# Designing a minibinder for a molybdate transport regulator

An exposed protein surface poses a chemical problem: a binder must cover its greasy groups while compensating nearby charged and polar groups for the water they lose. Here that surface is made of strands and loops from the molybdate transport system regulatory protein of Pseudomonadota, and the binder has 64 residues in three helices.

Target sequence: MKTSARNQFLGRVKSLRKGAINAEVVLDIGGGDELAAVVTNDSIDQLALKPGIEAYALIKAPWVIVTTDTSLKTSARNRLCGTVVRCQEGAINGEVVIELPGGKLVVATVTNESIHDLGLAKGTHACALIKASHVILAVPS

Starting binder: RSYDEAVRRAQREVLALRRRYGGERNRRIFTRERDRLADRLRRAAGISEAEAFDILAEALNQSV

Predicted structure:
Amino acid sequence: MKTSARNQFLGRVKSLRKGAINAEVVLDIGGGDELAAVVTNDSIDQLALKPGIEAYALIKAPWVIVTTDTSLKTSARNRLCGTVVRCQEGAINGEVVIELPGGKLVVATVTNESIHDLGLAKGTHACALIKASHVILAVPS
Amino acid sequence: RSYDEAVRRAQREVLALRRRYGGERNRRIFTRERDRLADRLRRAAGISEAEAFDILAEALNQSV
């Protein structure tokens, strides 16, 4: 699948929990990692999402928040921690890539200042924080 | 033709590396071999280091 999203993870639907108009979908993306998405109930029907089917999670790199603070607790449903394997400054914004224990790679676009302030470099332990409503689900054709 | 072949080969190889060097114990070896593969892809396909890394990252992320 090709999109402009820098993060495209293939996973398998582990669970669905419907609310009144929105649902939480949990994807197993392998290696012990999961992603939670909040989508409309209509999306569940249109995509025929149910436990066991494959789906992609799409996440734009600027919507990934990076922290090195292991004590931080947030309302973000997704906290994916690993090792920085790529850290490249750009003109104003840079790119940080975190390798998860299962080998998946999370790409974040952050300011150059954040790279310096957080001490991000290859080998740094860091966590990606991703809001569940920022995860877009797609199904393979 | 050589671009498409180089990309498909690298995608297969990175998944084979993940199968061979799976798990936390082998993470450092996997990372090293993936980086070496990215460099080979960069040269074979005539693309930037960033593009080669992205191709491998997509293959890894879009498979379980």

All structures and outcomes are computed predictions, with no experiment to confirm them. Each round alters the reference, the best design so far, and only replacements that yield a new reference carry forward.

1. Problem: After L60->M and Q62->Y, how does binding compare with the reference? Solution: It is predicted to be far worse. In the binder's third helix, L60 hydrogen-bonds through its backbone to target K104, while Q62 bonds to the backbone of target M1 and rests against Q8 and Y56. The variant cannot be placed reliably, and neither replacement can be blamed alone.

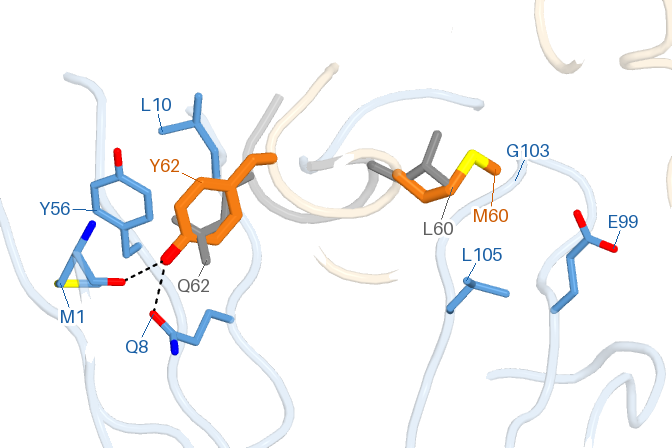
L60->M and Q62->Y near target Q8, Y56 and L105, with old side chains gray, new ones orange and target residues blue. The close-ups each come from a single predicted structure, whose polar contacts are dashed; the text counts only contacts that most of the models share.

2. Problem: In what direction, if any, does F53->W move binding? Solution: Upward, in the prediction, making this the new reference. The third-helix ring keeps target R86 and L105 and trades V97 for V85. Binder E49 now lies against R86, and binder L60 takes over from N61 in packing against L105. The broader indole probably covers this patch better.

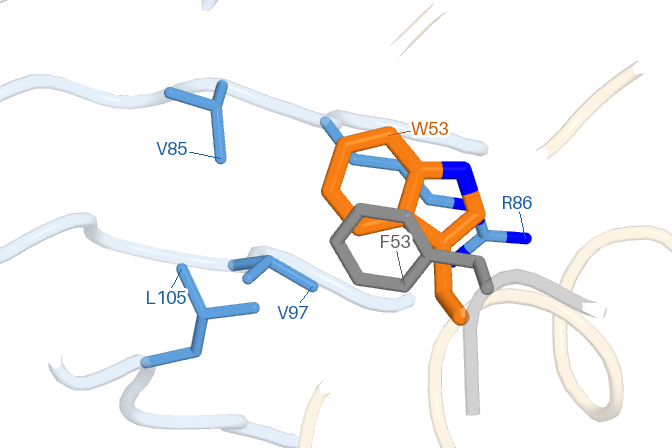
F53->W beside target V85, R86, V97 and L105.

3. Problem: Would F30->M with N61->D make the binder better? Solution: Probably not; it looks far worse, with no dependable placement. Binder F30 only grazes target E99, whereas N61 rests on target F9 and hydrogen-bonds to the backbones of L10 and L105. That makes N61 the likelier loss, though the pair cannot prove it.

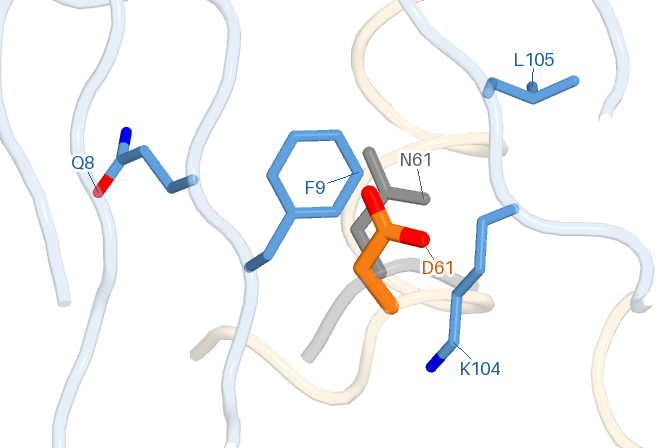
N61->D overlaid on the reference pose, near target F9 and L105.

4. Problem: How does binding compare after N61->S alone? Solution: It is predicted to be far worse, and no convincing complex emerges. Serine is polar too, but presumably too short to both cover target F9 and reach the L105 backbone.

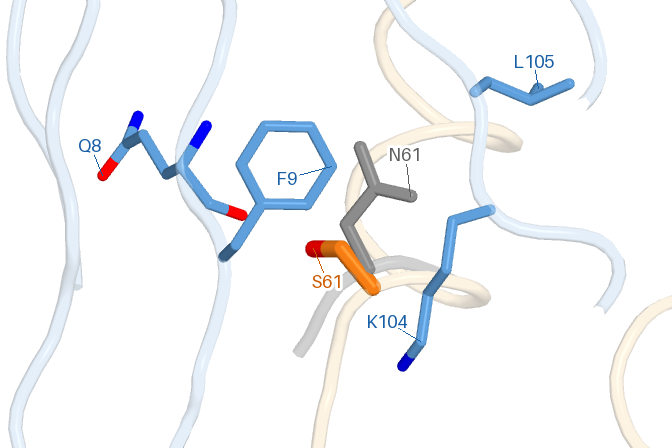
N61->S overlaid on the reference pose, near target F9 and L105.

5. Problem: Which way does R18->E move binding? Solution: Predicted binding stays about level. In the first helix, R18 sits near the similarly charged target K104, while glutamate merely brushes target G102. Removing the apparent repulsion brings no clear gain, perhaps because water already screens it.

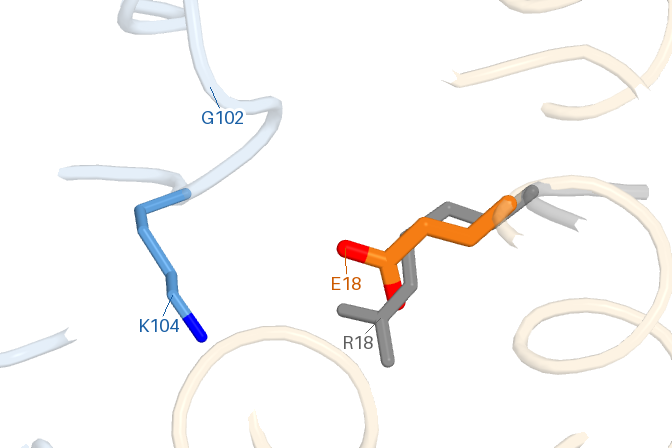
R18->E near target G102 and K104.

6. Problem: Would D35->R with L60->Q improve the binder? Solution: Probably not; it looks far worse and has no trustworthy pose. In the reference, second-helix D35 forms a salt bridge with target K122, and binder L60 leans on target L105. Either charge reversal or lost hydrophobic contact could be responsible.

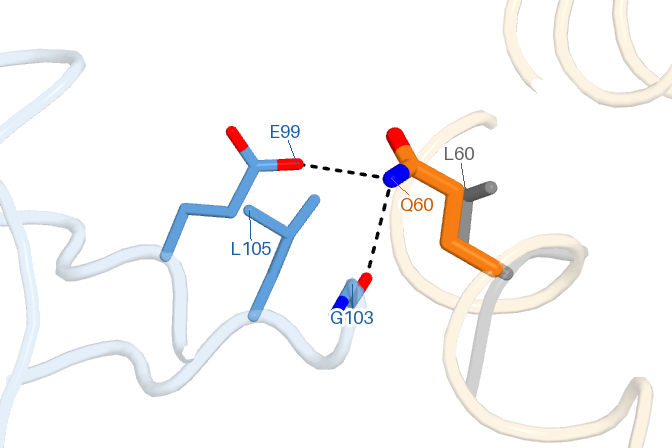
L60->Q near target E99, G103 and L105.

7. Problem: Following E49->D and W53->D, how does binding compare? Solution: It is predicted to be far weaker, with the binder's placement uncertain. Binder E49 normally pairs with target R86, and W53 covers target V85, R86 and L105. Swapping that large ring for a small acid is the likelier culprit.

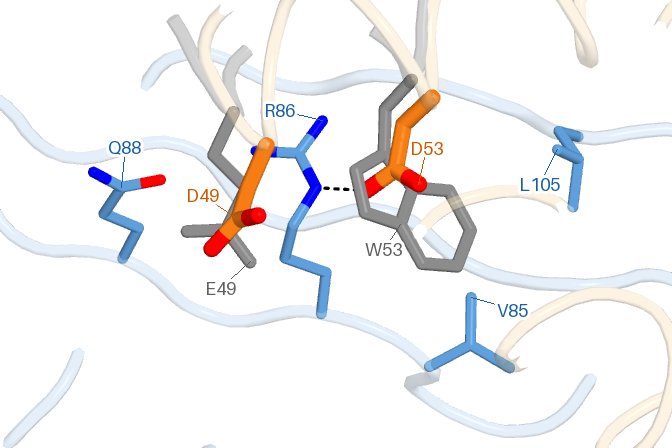
E49->D and W53->D near target V85, R86 and L105.

8. Problem: In what direction do Q62->T and V64->N move binding? Solution: Upward, as modelled, and both enter the reference. Binder position 62 gives up target M1 and Q8, keeps Y56 and gains L10, which may suit threonine's methyl group. At the binder's tip, N64 hydrogen-bonds to target K104, where valine has no stable partner. Either change could supply the gain.

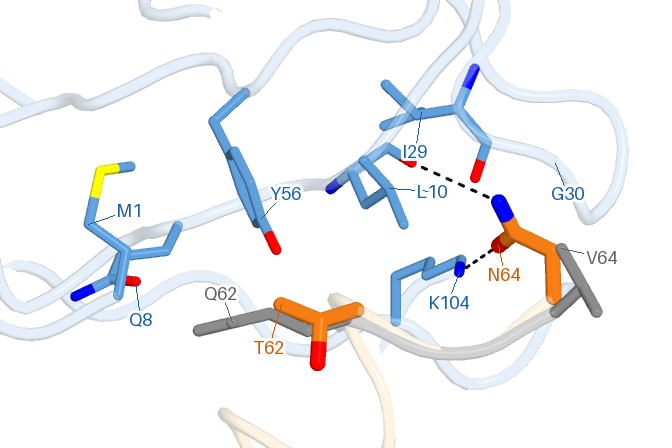
Q62->T and V64->N near target L10, Y56 and K104.

9. Problem: Would F30->D with E58->F make the binder better? Solution: Probably not; it looks worse. Binder position 58 goes from grazing target M1 to resting on Q8. In the second helix, position 30 loses its faint touch on target E99, and T31 loses its hydrogen bond there. Despite new salt bridges elsewhere, an acid near E99 may be costly.

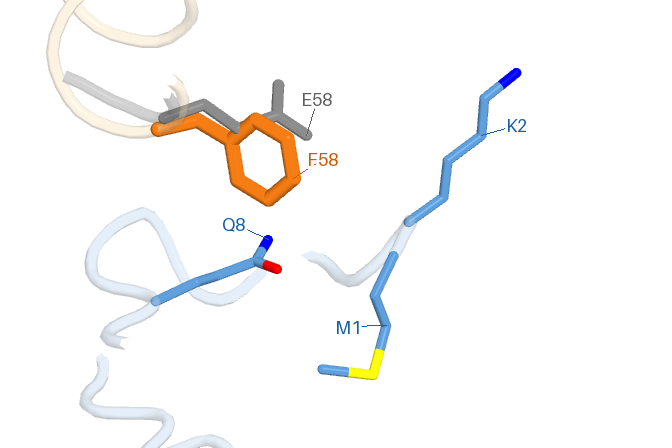
E58->F near target M1, K2 and Q8.

10. Problem: How does binding compare after T31->H and A57->W? Solution: It is predicted to be far worse. Binder position 31 keeps its hydrogen bond to target E99, and position 57 extends from target L105 to R86, V97 and V107. Yet binder R34 and W53 both lose target V85, suggesting that the added bulk displaces its neighbors.

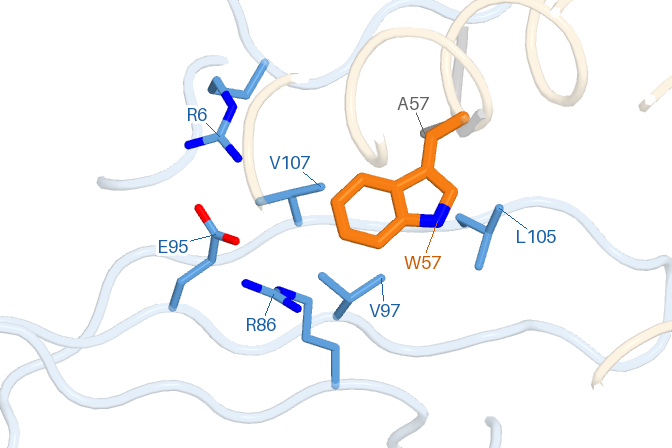
A57->W among target R86, V97, L105 and V107.

11. Problem: Which way do D35->Y and N61->M move binding? Solution: Sharply downward in the prediction, with no reliable complex. Tyrosine cannot reproduce the salt bridge to target K122, and methionine lacks the amide that bonds to the target's L105 backbone. Either loss could matter.

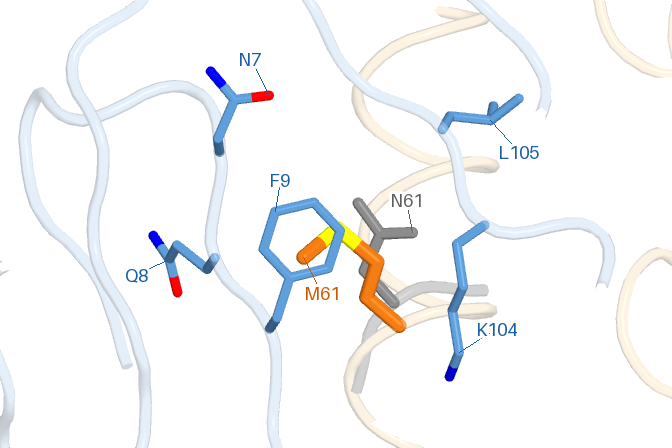
N61->M overlaid on the reference pose, near target F9 and L105.

12. Problem: Would F30->Y with E58->L improve the binder? Solution: Probably, yes, and both join the reference. Y30 still only skims target E99, while L58 settles against target Q8 instead of grazing M1. Binder Y3 gains target K2. The bond from binder T31 to E99 disappears here too, so its loss alone is unlikely to explain round 9. Neither replacement can claim sole credit.

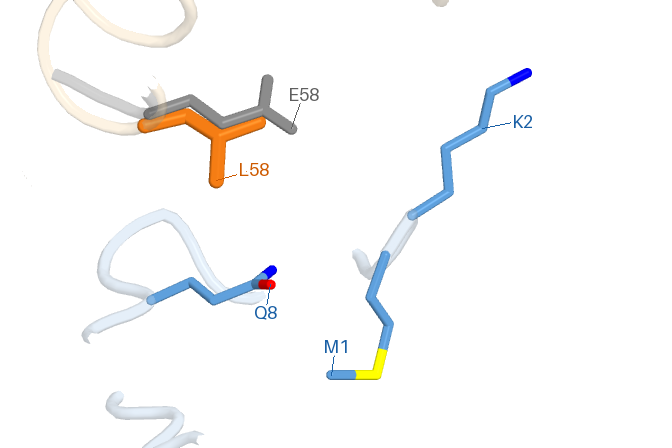
E58->L near target M1, K2 and Q8.

13. Problem: Following Y3->F and N61->H, how does binding compare? Solution: It is predicted to be far worse, without a credible pose. First-helix Y3, which rests on target K2, loses only a hydroxyl. Histidine is more suspect, since its ring may not fit asparagine's place by target F9 and L105.

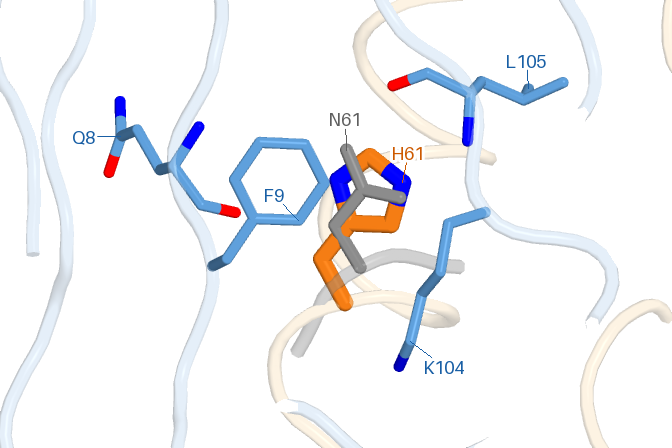
N61->H near target F9, K104 and L105.

14. Problem: In what direction do E49->D and T62->L move binding? Solution: Downward, as computed. The shorter D49 keeps the salt bridge to target R86 but stops packing against it. L62 retains target Q8 and Y56 but loses L10, so a bigger hydrophobe need not cover more. The two effects cannot be separated.

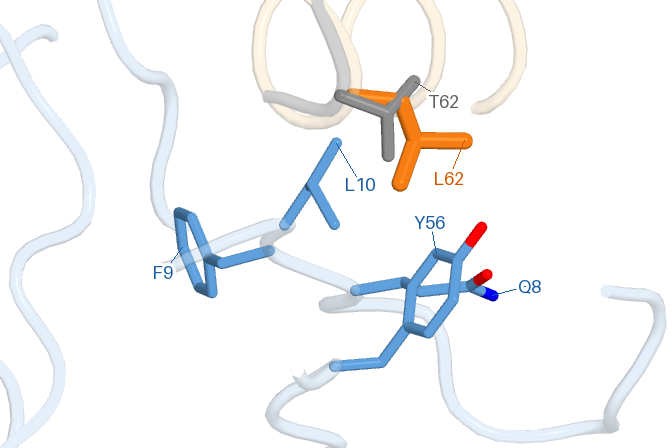
T62->L near target Q8, L10 and Y56.

15. Problem: Would W53->E with N61->W make the binder better? Solution: Probably not; it looks far worse and finds no convincing position. The pair removes the ring covering target V85, R86 and L105 and probably crowds the site beside target F9.

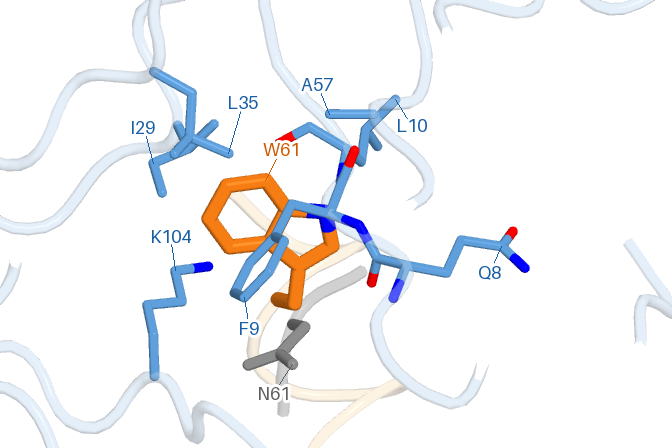
N61->W overlaid on the reference pose, near target F9 and L10.

16. Problem: How does binding compare after E49->S? Solution: It is predicted to be comparable, so E49 stays. Serine hydrogen-bonds to target R86 in place of glutamate's salt bridge and packing, suggesting that charge is dispensable here.

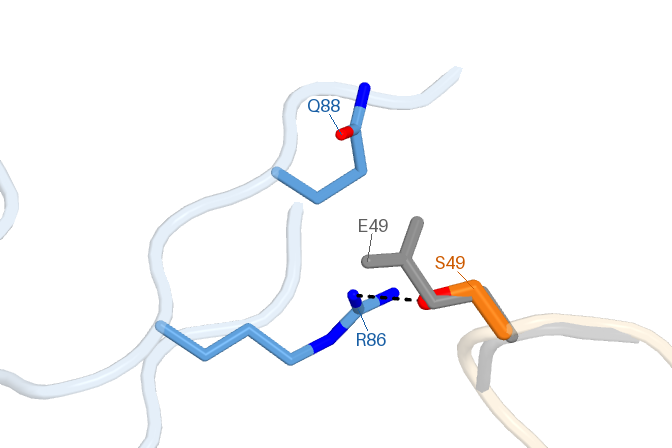
E49->S near target R86 and Q88.

17. Problem: Which way do A50->N and L60->K move binding? Solution: Downward, in the prediction. N50 hydrogen-bonds to target R86, which alanine only brushes. K60 keeps leucine's contacts and adds a salt bridge to target E99 and a hydrogen bond to the G103 backbone, while binder T62 loses target Q8. These contacts do not readily explain the decline.

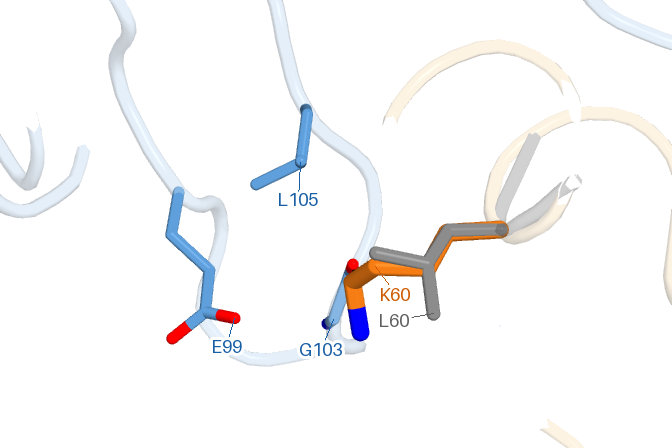
L60->K near target E99, G103 and L105.

The best design is that of round 12, predicted to bind far better than the start. It carries F30->Y, F53->W, E58->L, Q62->T and V64->N.

Final binder: RSYDEAVRRAQREVLALRRRYGGERNRRIYTRERDRLADRLRRAAGISEAEAWDILALALNTSN

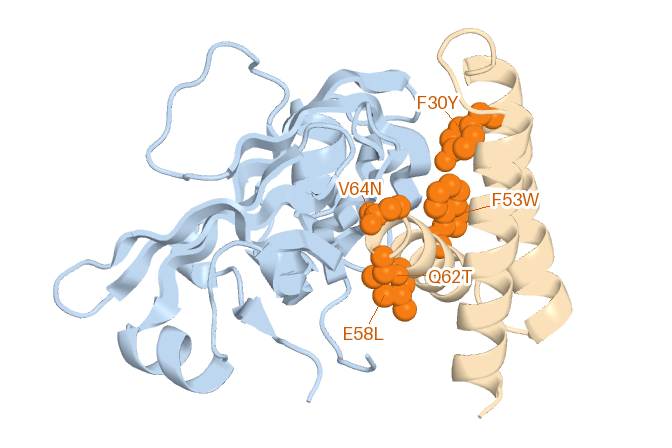
The final complex, with the target pale blue, the binder pale orange and side chains that differ from the start as orange spheres.

What does this target want? The predictions favor an interface carried by the binder's third helix. Single replacements give the clearest evidence: tryptophan at 53 to cover target V85, R86 and L105, and asparagine at 61 to meet target F9 and the nearby backbone. Paired replacements more tentatively support a small residue at 57, leucines at 58 and 60, threonine at 62, asparagine at 64 and tyrosine at 30. Around these, binder R34, D35, E49 and D54 pair with target E99, K122, R86 and R6 respectively, although serine serves about as well at 49.

The predictions disfavor every variant tried that replaces N61, as well as those with an acid at 30 or 53, a bulky ring at 57, or a substitute for D35 or L60. They appear to reward a close fit more than extra contacts.